Biochemist: The target is the putative Se/S carrier protein-like domain-containing protein from Enterococcus malodoratus: MQTYGVALFYSTREAMKAEKIAKEAQLAVRIIPTPEKIHASCGFSLKYPLNEEDSLSSLLAEGEIASEGFYHAIQEGLKTEYTLIQKG

The starting binder is a nanobody, numbered sequentially along its chain: QVQLQESGGGLVQPGGSLRLSCAASGTDLSEDIVGWYRQAPGKERELVASILTIDQDFYAESVEGRFTISRDNVKNTLYLQMNSLKPEDTAMYYCRDDVYDSWGQGTQVTVSS

Modelled complex:
């Protein structure tokens, strides 16, 4: 069983800016294709470790990058369930 | 204006290989998220492979280990090397620049004996 967060953005450019800022702050984030089960404005999102969620949220606010929402993912083998945690 | 032109499709036997090319103008592909999508008859278009960051690529599970995406920044061209092709890889393949939401016209890949 693996768990992680998925942060959504309104555009691919914003997702790229978010990844850059978070990596500069040494967070272990990466861009992924937005999971098909999640309805989103753009096709790419930011995957992050859950223990870094508060840091990521603060960095996005400081950088004035609006997120479209946050989900938690629970992955067991080939099955993943997503739970909306925060709408942007 | 961003323009993308695919080439390299064709008819190939199962187990064969093809290399697709996507020549771009009007943007610098090295600064964009770019990738290959495919659409089989009667199915939705699906992401096959994408270059997300300098050292990060994405592959659909169905093609991982068989397909390789790459980019030549001097030629401003995106490539898809397709090895060990299977009949289920038969589709129209499209190049996309996800930053500008720009699509090429597509190139047909048919895997059949």

Structural biologist: Every structure and binding effect here is a computed prediction, not a measurement.

Biochemist: The first trial is F58Y in the binder's CDR2, where phenylalanine rests on target P33. What happens?

Structural biologist: The two designs come out about level, so the starting sequence remains our reference, the best design so far. Tyrosine keeps the ring on P33, which probably explains the tie, although binder Q56 loses its hydrogen bond to the backbone of target I31.

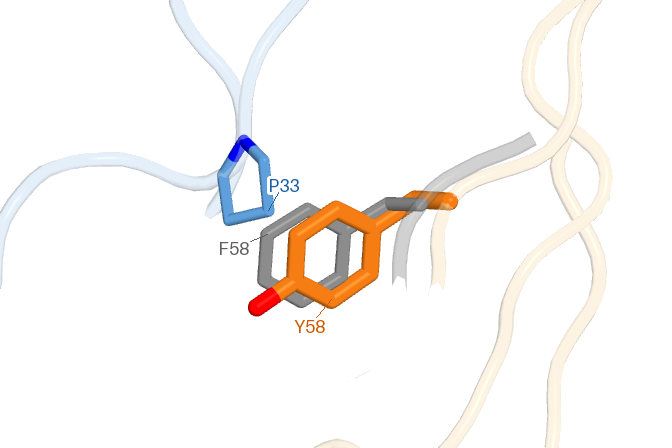
F58Y beside target P33, with the old side chain gray, the new one orange and target residues blue. Each close-up shows one of several predicted models, with close polar atoms joined by dashes; the discussion ignores those that don't recur across predictions.

Biochemist: What about D98N in CDR3? The aspartate lies against target F44.

Structural biologist: It is predicted to improve binding and becomes the reference. N98 stays against F44 and adds a backbone hydrogen bond with target T12. A neutral amide may suit an aromatic neighbor better than a negative charge does.

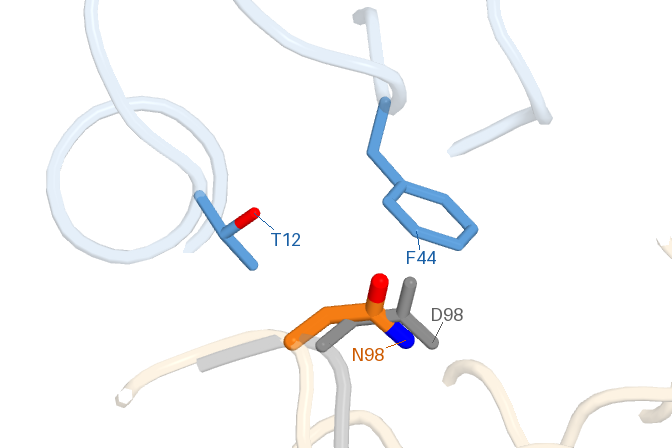
D98N with target T12 and F44.

Biochemist: Next come E31S, T53N, V99S and Y100Q. Binder V99 packs against target R13, while binder E31, T53 and Y100 only graze target M16, E19 and R13, respectively.

Structural biologist: That variant comes out far behind in the prediction. It cannot be placed reliably on the target, and with all three CDRs changed, no single substitution can be blamed.

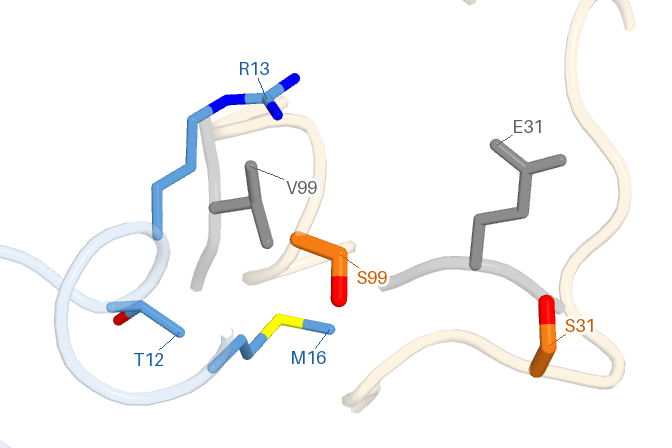
V99S and E31S with target T12, R13 and M16.

Biochemist: And I33G, L52I, T53A and F58E? In CDR1, I33 nestles among target T12, M16, I31 and F44. In CDR2, L52 meets target I31 and F44, T53 brushes target E19, and F58 covers target P33.

Structural biologist: The set is far inferior by the score, with no dependable pose. Glycine removes a well-packed side chain and glutamate replaces a ring with a charge, so lost hydrophobic contact is a plausible cause.

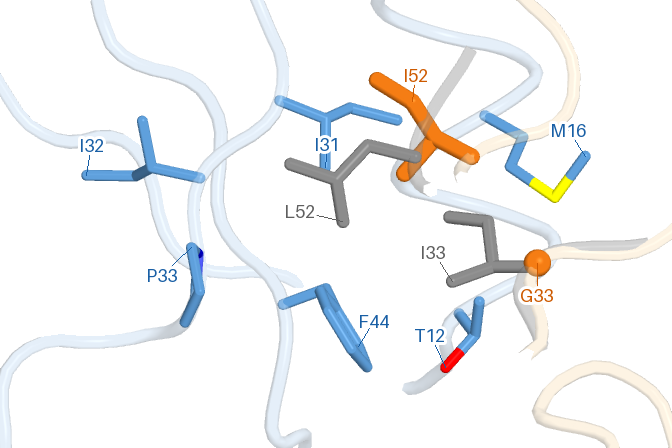
L52I and I33G overlaid on the earlier pose, with target T12, M16, I31, I32, P33 and F44.

Biochemist: How does V99I fare alone, where the valine leans on target R13?

Structural biologist: It is predicted to impair binding. The placement becomes uncertain, so the contacts offer no explanation, though the extra carbon may be hard to fit.

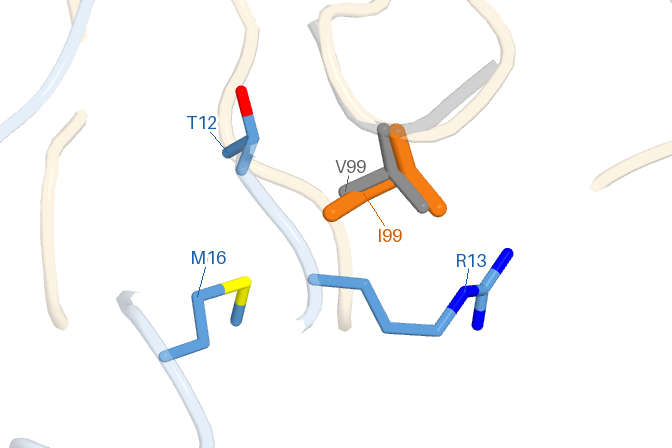
V99I with target T12, R13 and M16.

Biochemist: Then T53L, at the threonine that just reaches target E19?

Structural biologist: It comes out behind. Leucine makes similarly faint contact with E19, so the reason is unclear. Perhaps a greasy side chain is a poorer neighbor for a carboxylate than a hydroxyl is.

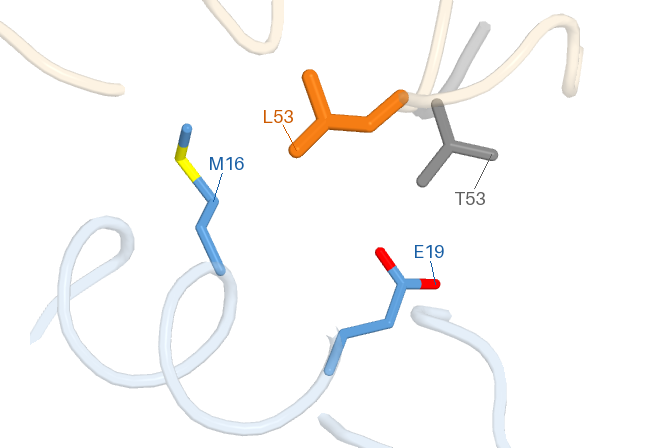
T53L with target M16 and E19.

Biochemist: Suppose L52I is paired with N98F. Both old residues touch target F44; L52 also meets target I31, and N98 has its backbone bond with target T12.

Structural biologist: Predicted binding is severely impaired, and no clear pose emerges. Moving the branch at 52 or adding a ring at 98 could disturb the fit around F44.

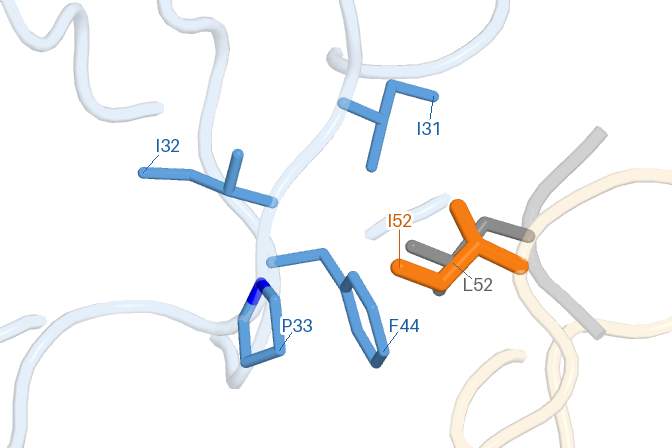
L52I with target I31, I32, P33 and F44.

Biochemist: Now I33L, S50Q, N98G and V99I. On the target, I33 fills the patch around F44, S50 skims that ring, N98 contacts it and T12, and V99 meets R13.

Structural biologist: This falls far behind, without a trustworthy placement. V99I was already unfavorable alone, and reshaping three neighbors of F44 probably adds to the cost.

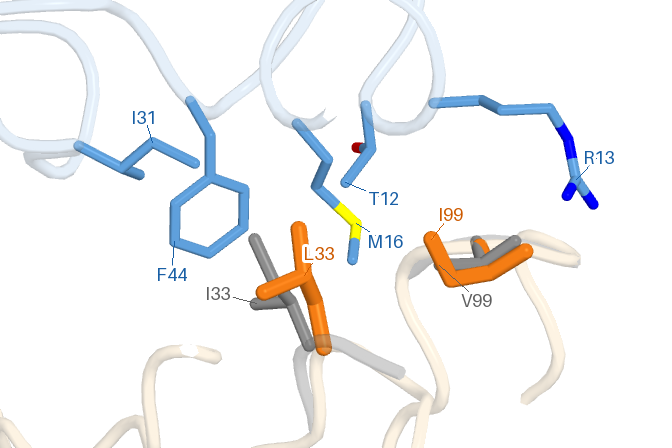
I33L and V99I overlaid on the earlier pose, with target T12, R13, M16, I31 and F44.

Biochemist: What of T53H with V99D? The threonine lightly touches target E19, and the valine sits against target R13.

Structural biologist: The pair is much inferior by the score. Aspartate near arginine sounds attractive, but there is no reliable pose to show a salt bridge. It may be poorly positioned, or the histidine may be responsible.

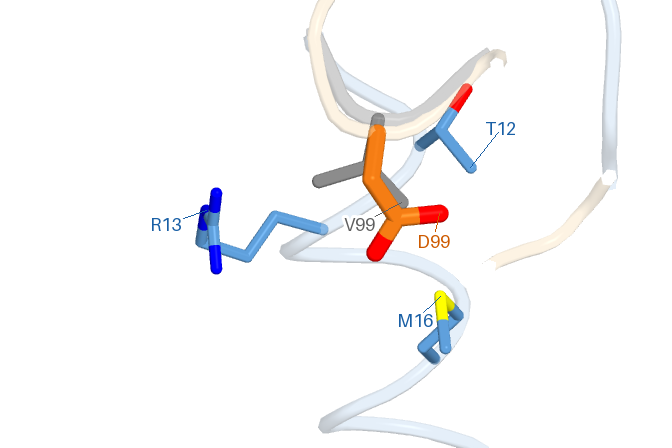
V99D overlaid on the earlier pose, with target T12, R13 and M16.

Biochemist: F58Y returns with V99A, changing the residues on target P33 and R13.

Structural biologist: Together they are predicted to impair binding. Y58 holds P33 and binder L47 gains contact with target F44, but A99 scarcely reaches target T12 and R13. Since F58Y alone was neutral, the shortened side chain at 99 is the likely cause.

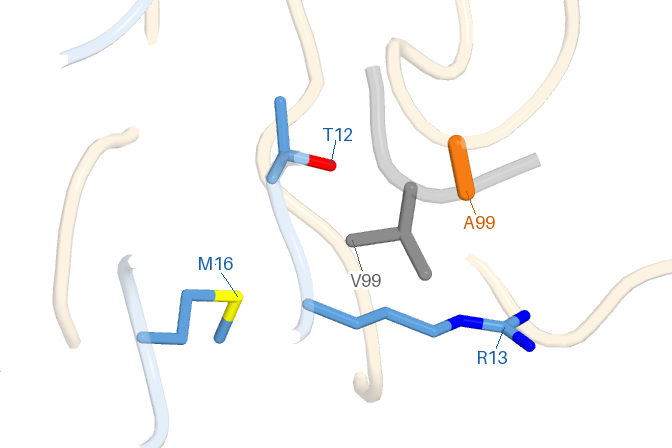
V99A with target T12, R13 and M16.

Biochemist: And V99T with Y100E? Valine rests on target R13, which the tyrosine only grazes.

Structural biologist: That comes out ahead in the prediction, and both substitutions join N98 in the reference. E100 forms a salt bridge with R13, while T99, about the size of valine, packs against target M16. The charge pairing plausibly helps, though neither change appears alone.

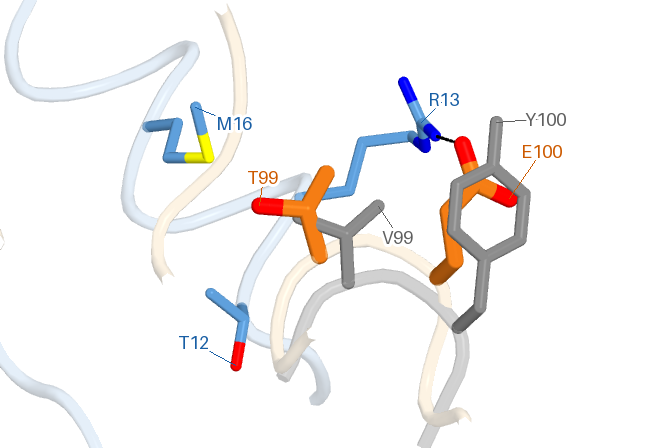
V99T and Y100E with target T12, R13 and M16.

Biochemist: Next are E31W, S50A, Q56W and F58D. Binder E31 brushes target M16, S50 now packs against target F44, and F58 covers target P33. Q56 lies along target R30 and hydrogen-bonds to the target's I31 backbone.

Structural biologist: The variant lands far behind, with its position unresolved. Two bulky tryptophans could crowd the interface, and aspartate is probably a poor replacement for the ring on P33.

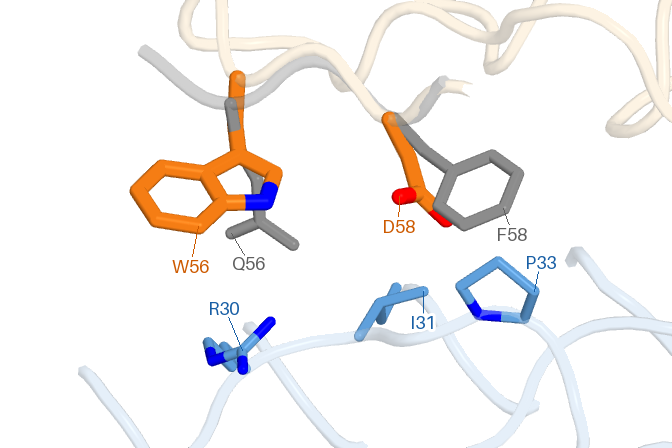
Q56W and F58D overlaid on the earlier pose, with target R30, I31 and P33.

Biochemist: What about I33P, S50P, T53E and F58G? I33 and S50 share target F44, T53 borders target E19, and F58 sits on target P33.

Structural biologist: They are predicted to impair binding greatly, and no convincing pose remains. Prolines can distort strands, glycine discards the ring, and glutamate could repel E19. Any of these might contribute.

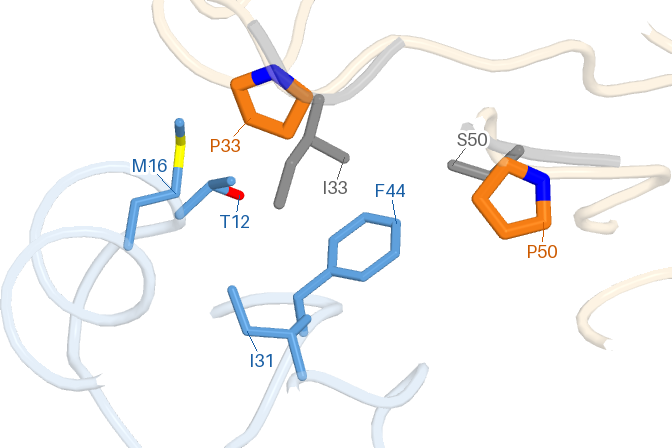
I33P and S50P overlaid on the earlier pose, with target T12, M16, I31 and F44.

Biochemist: Then I33M with Q56L? The isoleucine touches target T12, M16, I31 and F44, and the glutamine meets target R30 and the I31 backbone.

Structural biologist: By the score it is far inferior, again with uncertain placement. Flexible methionine may fill the patch less snugly, and leucine's side chain cannot hydrogen-bond.

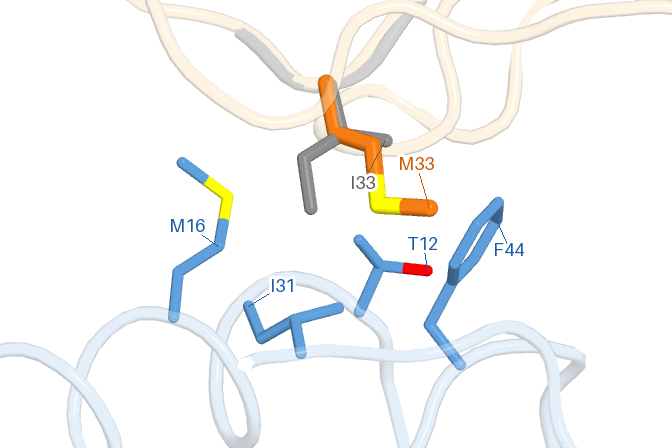
I33M overlaid on the earlier pose, with target T12, M16, I31 and F44.

Biochemist: How about S50A with Q56R, changing the serine on target F44 and that same glutamine?

Structural biologist: The pair is superior by the score and is carried forward. R56 keeps the bond to the target's I31 backbone despite sitting near the like charge of target R30. A50 only skims F44, and binder T53 gains a hydrogen bond to target E19. That bond may outweigh the repulsion, but the contacts don't settle it.

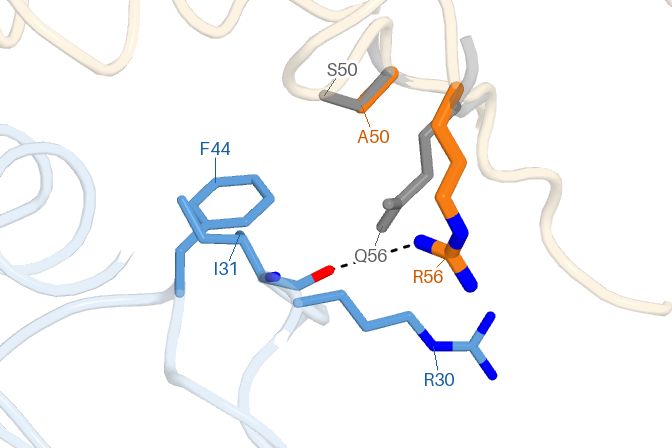
Q56R and S50A with target R30, I31 and F44.

Biochemist: Now D32N and L52W. Binder D32 hardly touches target M16, and L52 rests on target F44.

Structural biologist: This comes out far behind the reference. N32 stays marginal, while W52 packs against target I31 instead of F44. Binder A50 closes on F44, but T53 loses its bond to target E19, N98 loses its packing on target T12, and R56 nears the positive target K23. The large indole seems to shift the whole fit.

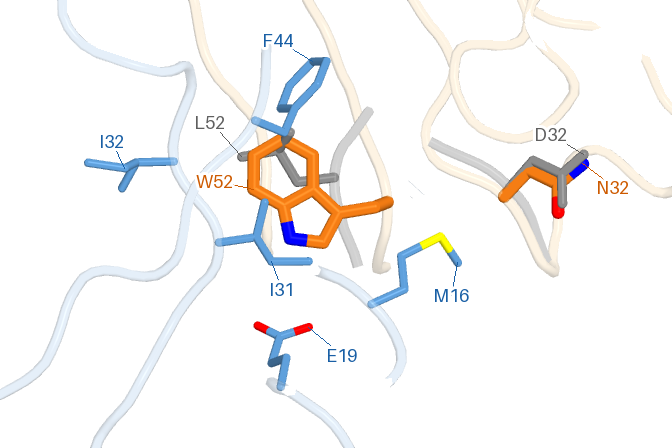
L52W and D32N with target M16, E19, I31, I32 and F44.

Biochemist: And I33L with R56F? I33 still spans target T12, M16, I31 and F44, while R56 bonds to the I31 backbone beside target R30.

Structural biologist: A large loss of binding is predicted. L33 no longer reaches M16, and F56 packs against R30 but gives up the hydrogen bond. Relieving the charge repulsion apparently cannot pay for those losses.

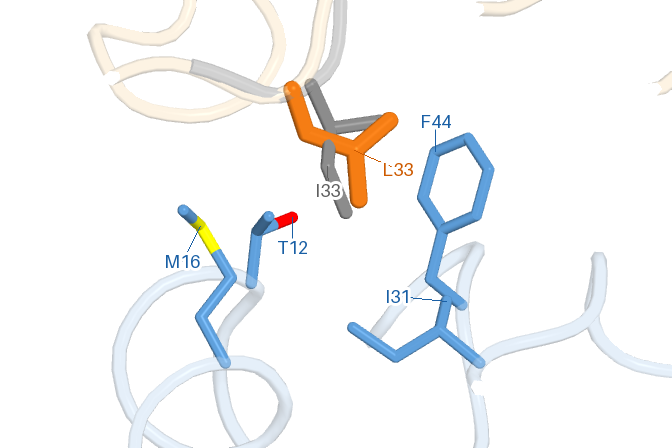
I33L with target T12, M16, I31 and F44.

Biochemist: What does L52A do alone, at the leucine on target F44?

Structural biologist: It drops far behind in the prediction and leaves no reliable pose. Alanine is probably too short to cover F44. Variants carrying isoleucine or tryptophan also lost, albeit with other changes, which suggests that leucine's shape matters.

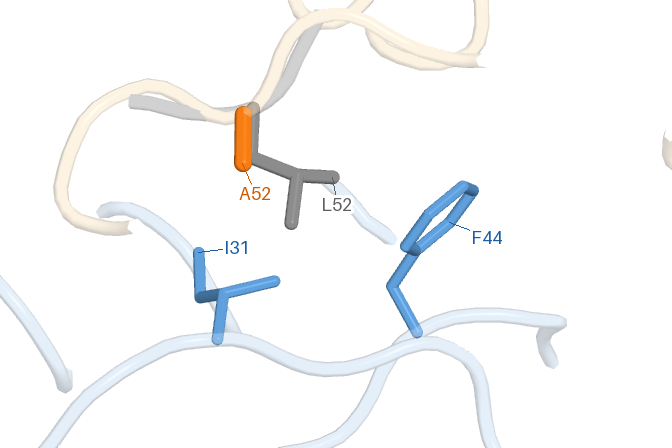
L52A overlaid on the earlier pose, with target I31 and F44.

Biochemist: Next are I54D, D57L, F58Y and D101E. I54 lies against target K23 and F58 against target P33, while neither aspartate has a consistent target contact.

Structural biologist: The combination is predicted to improve binding and becomes the reference. D54 forms a salt bridge with K23, although binder R56 also approaches that lysine. Y58 stays on P33, L57 makes no lasting contact, and E101 grazes target S11. The salt bridge is a plausible contributor, but it is not isolated.

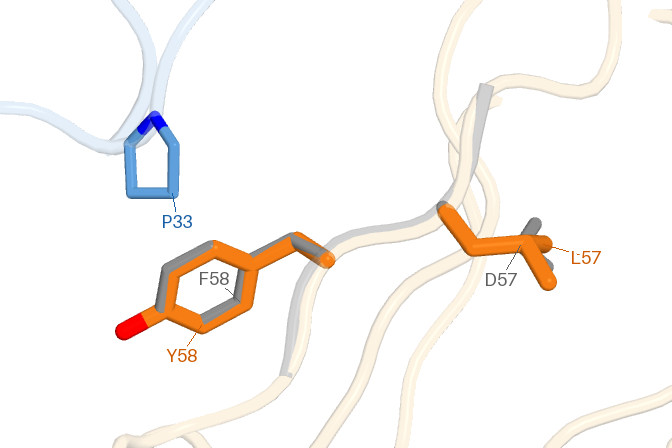
F58Y and D57L with target P33.

Biochemist: Which design is best overall?

Structural biologist: That one, which is far ahead of the start in the prediction and has a confidently modelled interface. It carries S50A, I54D, Q56R, D57L, F58Y, D98N, V99T, Y100E and D101E: QVQLQESGGGLVQPGGSLRLSCAASGTDLSEDIVGWYRQAPGKERELVAAILTDDRLYYAESVEGRFTISRDNVKNTLYLQMNSLKPEDTAMYYCRDNTEESWGQGTQVTVSS

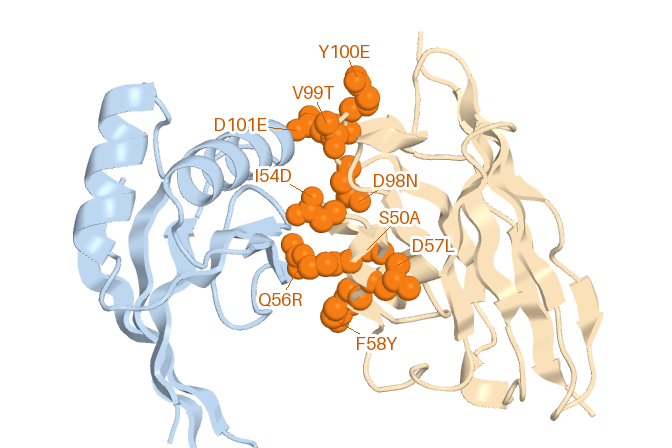
The final complex, with the target pale blue, the binder pale orange and side chains changed from the start as orange spheres.

Biochemist: So what does this target want from a binder?

Structural biologist: The predictions favor a closely fitted hydrophobic center. Binder I33 covers target T12, M16, I31 and F44, with L52 and neutral N98 also against F44. Framework L47 spans target F44 and P33, and either phenylalanine or tyrosine at 58 suits that proline.

Around this center they favor complementary polar groups: E100 for target R13, D54 for target K23, and T53 for target E19. In the final model, R56 also forms a salt bridge with E19 while keeping its bond to the target's I31 backbone, and compact T99 rests on target M16.

They disfavor shrinking L52, putting leucine at 53 or isoleucine at 99, and probably trimming 99 to alanine. Every variant that replaced binder I33, removed the ring at 58 or put a hydrophobic residue at 56 also fell far behind, though always with other substitutions present.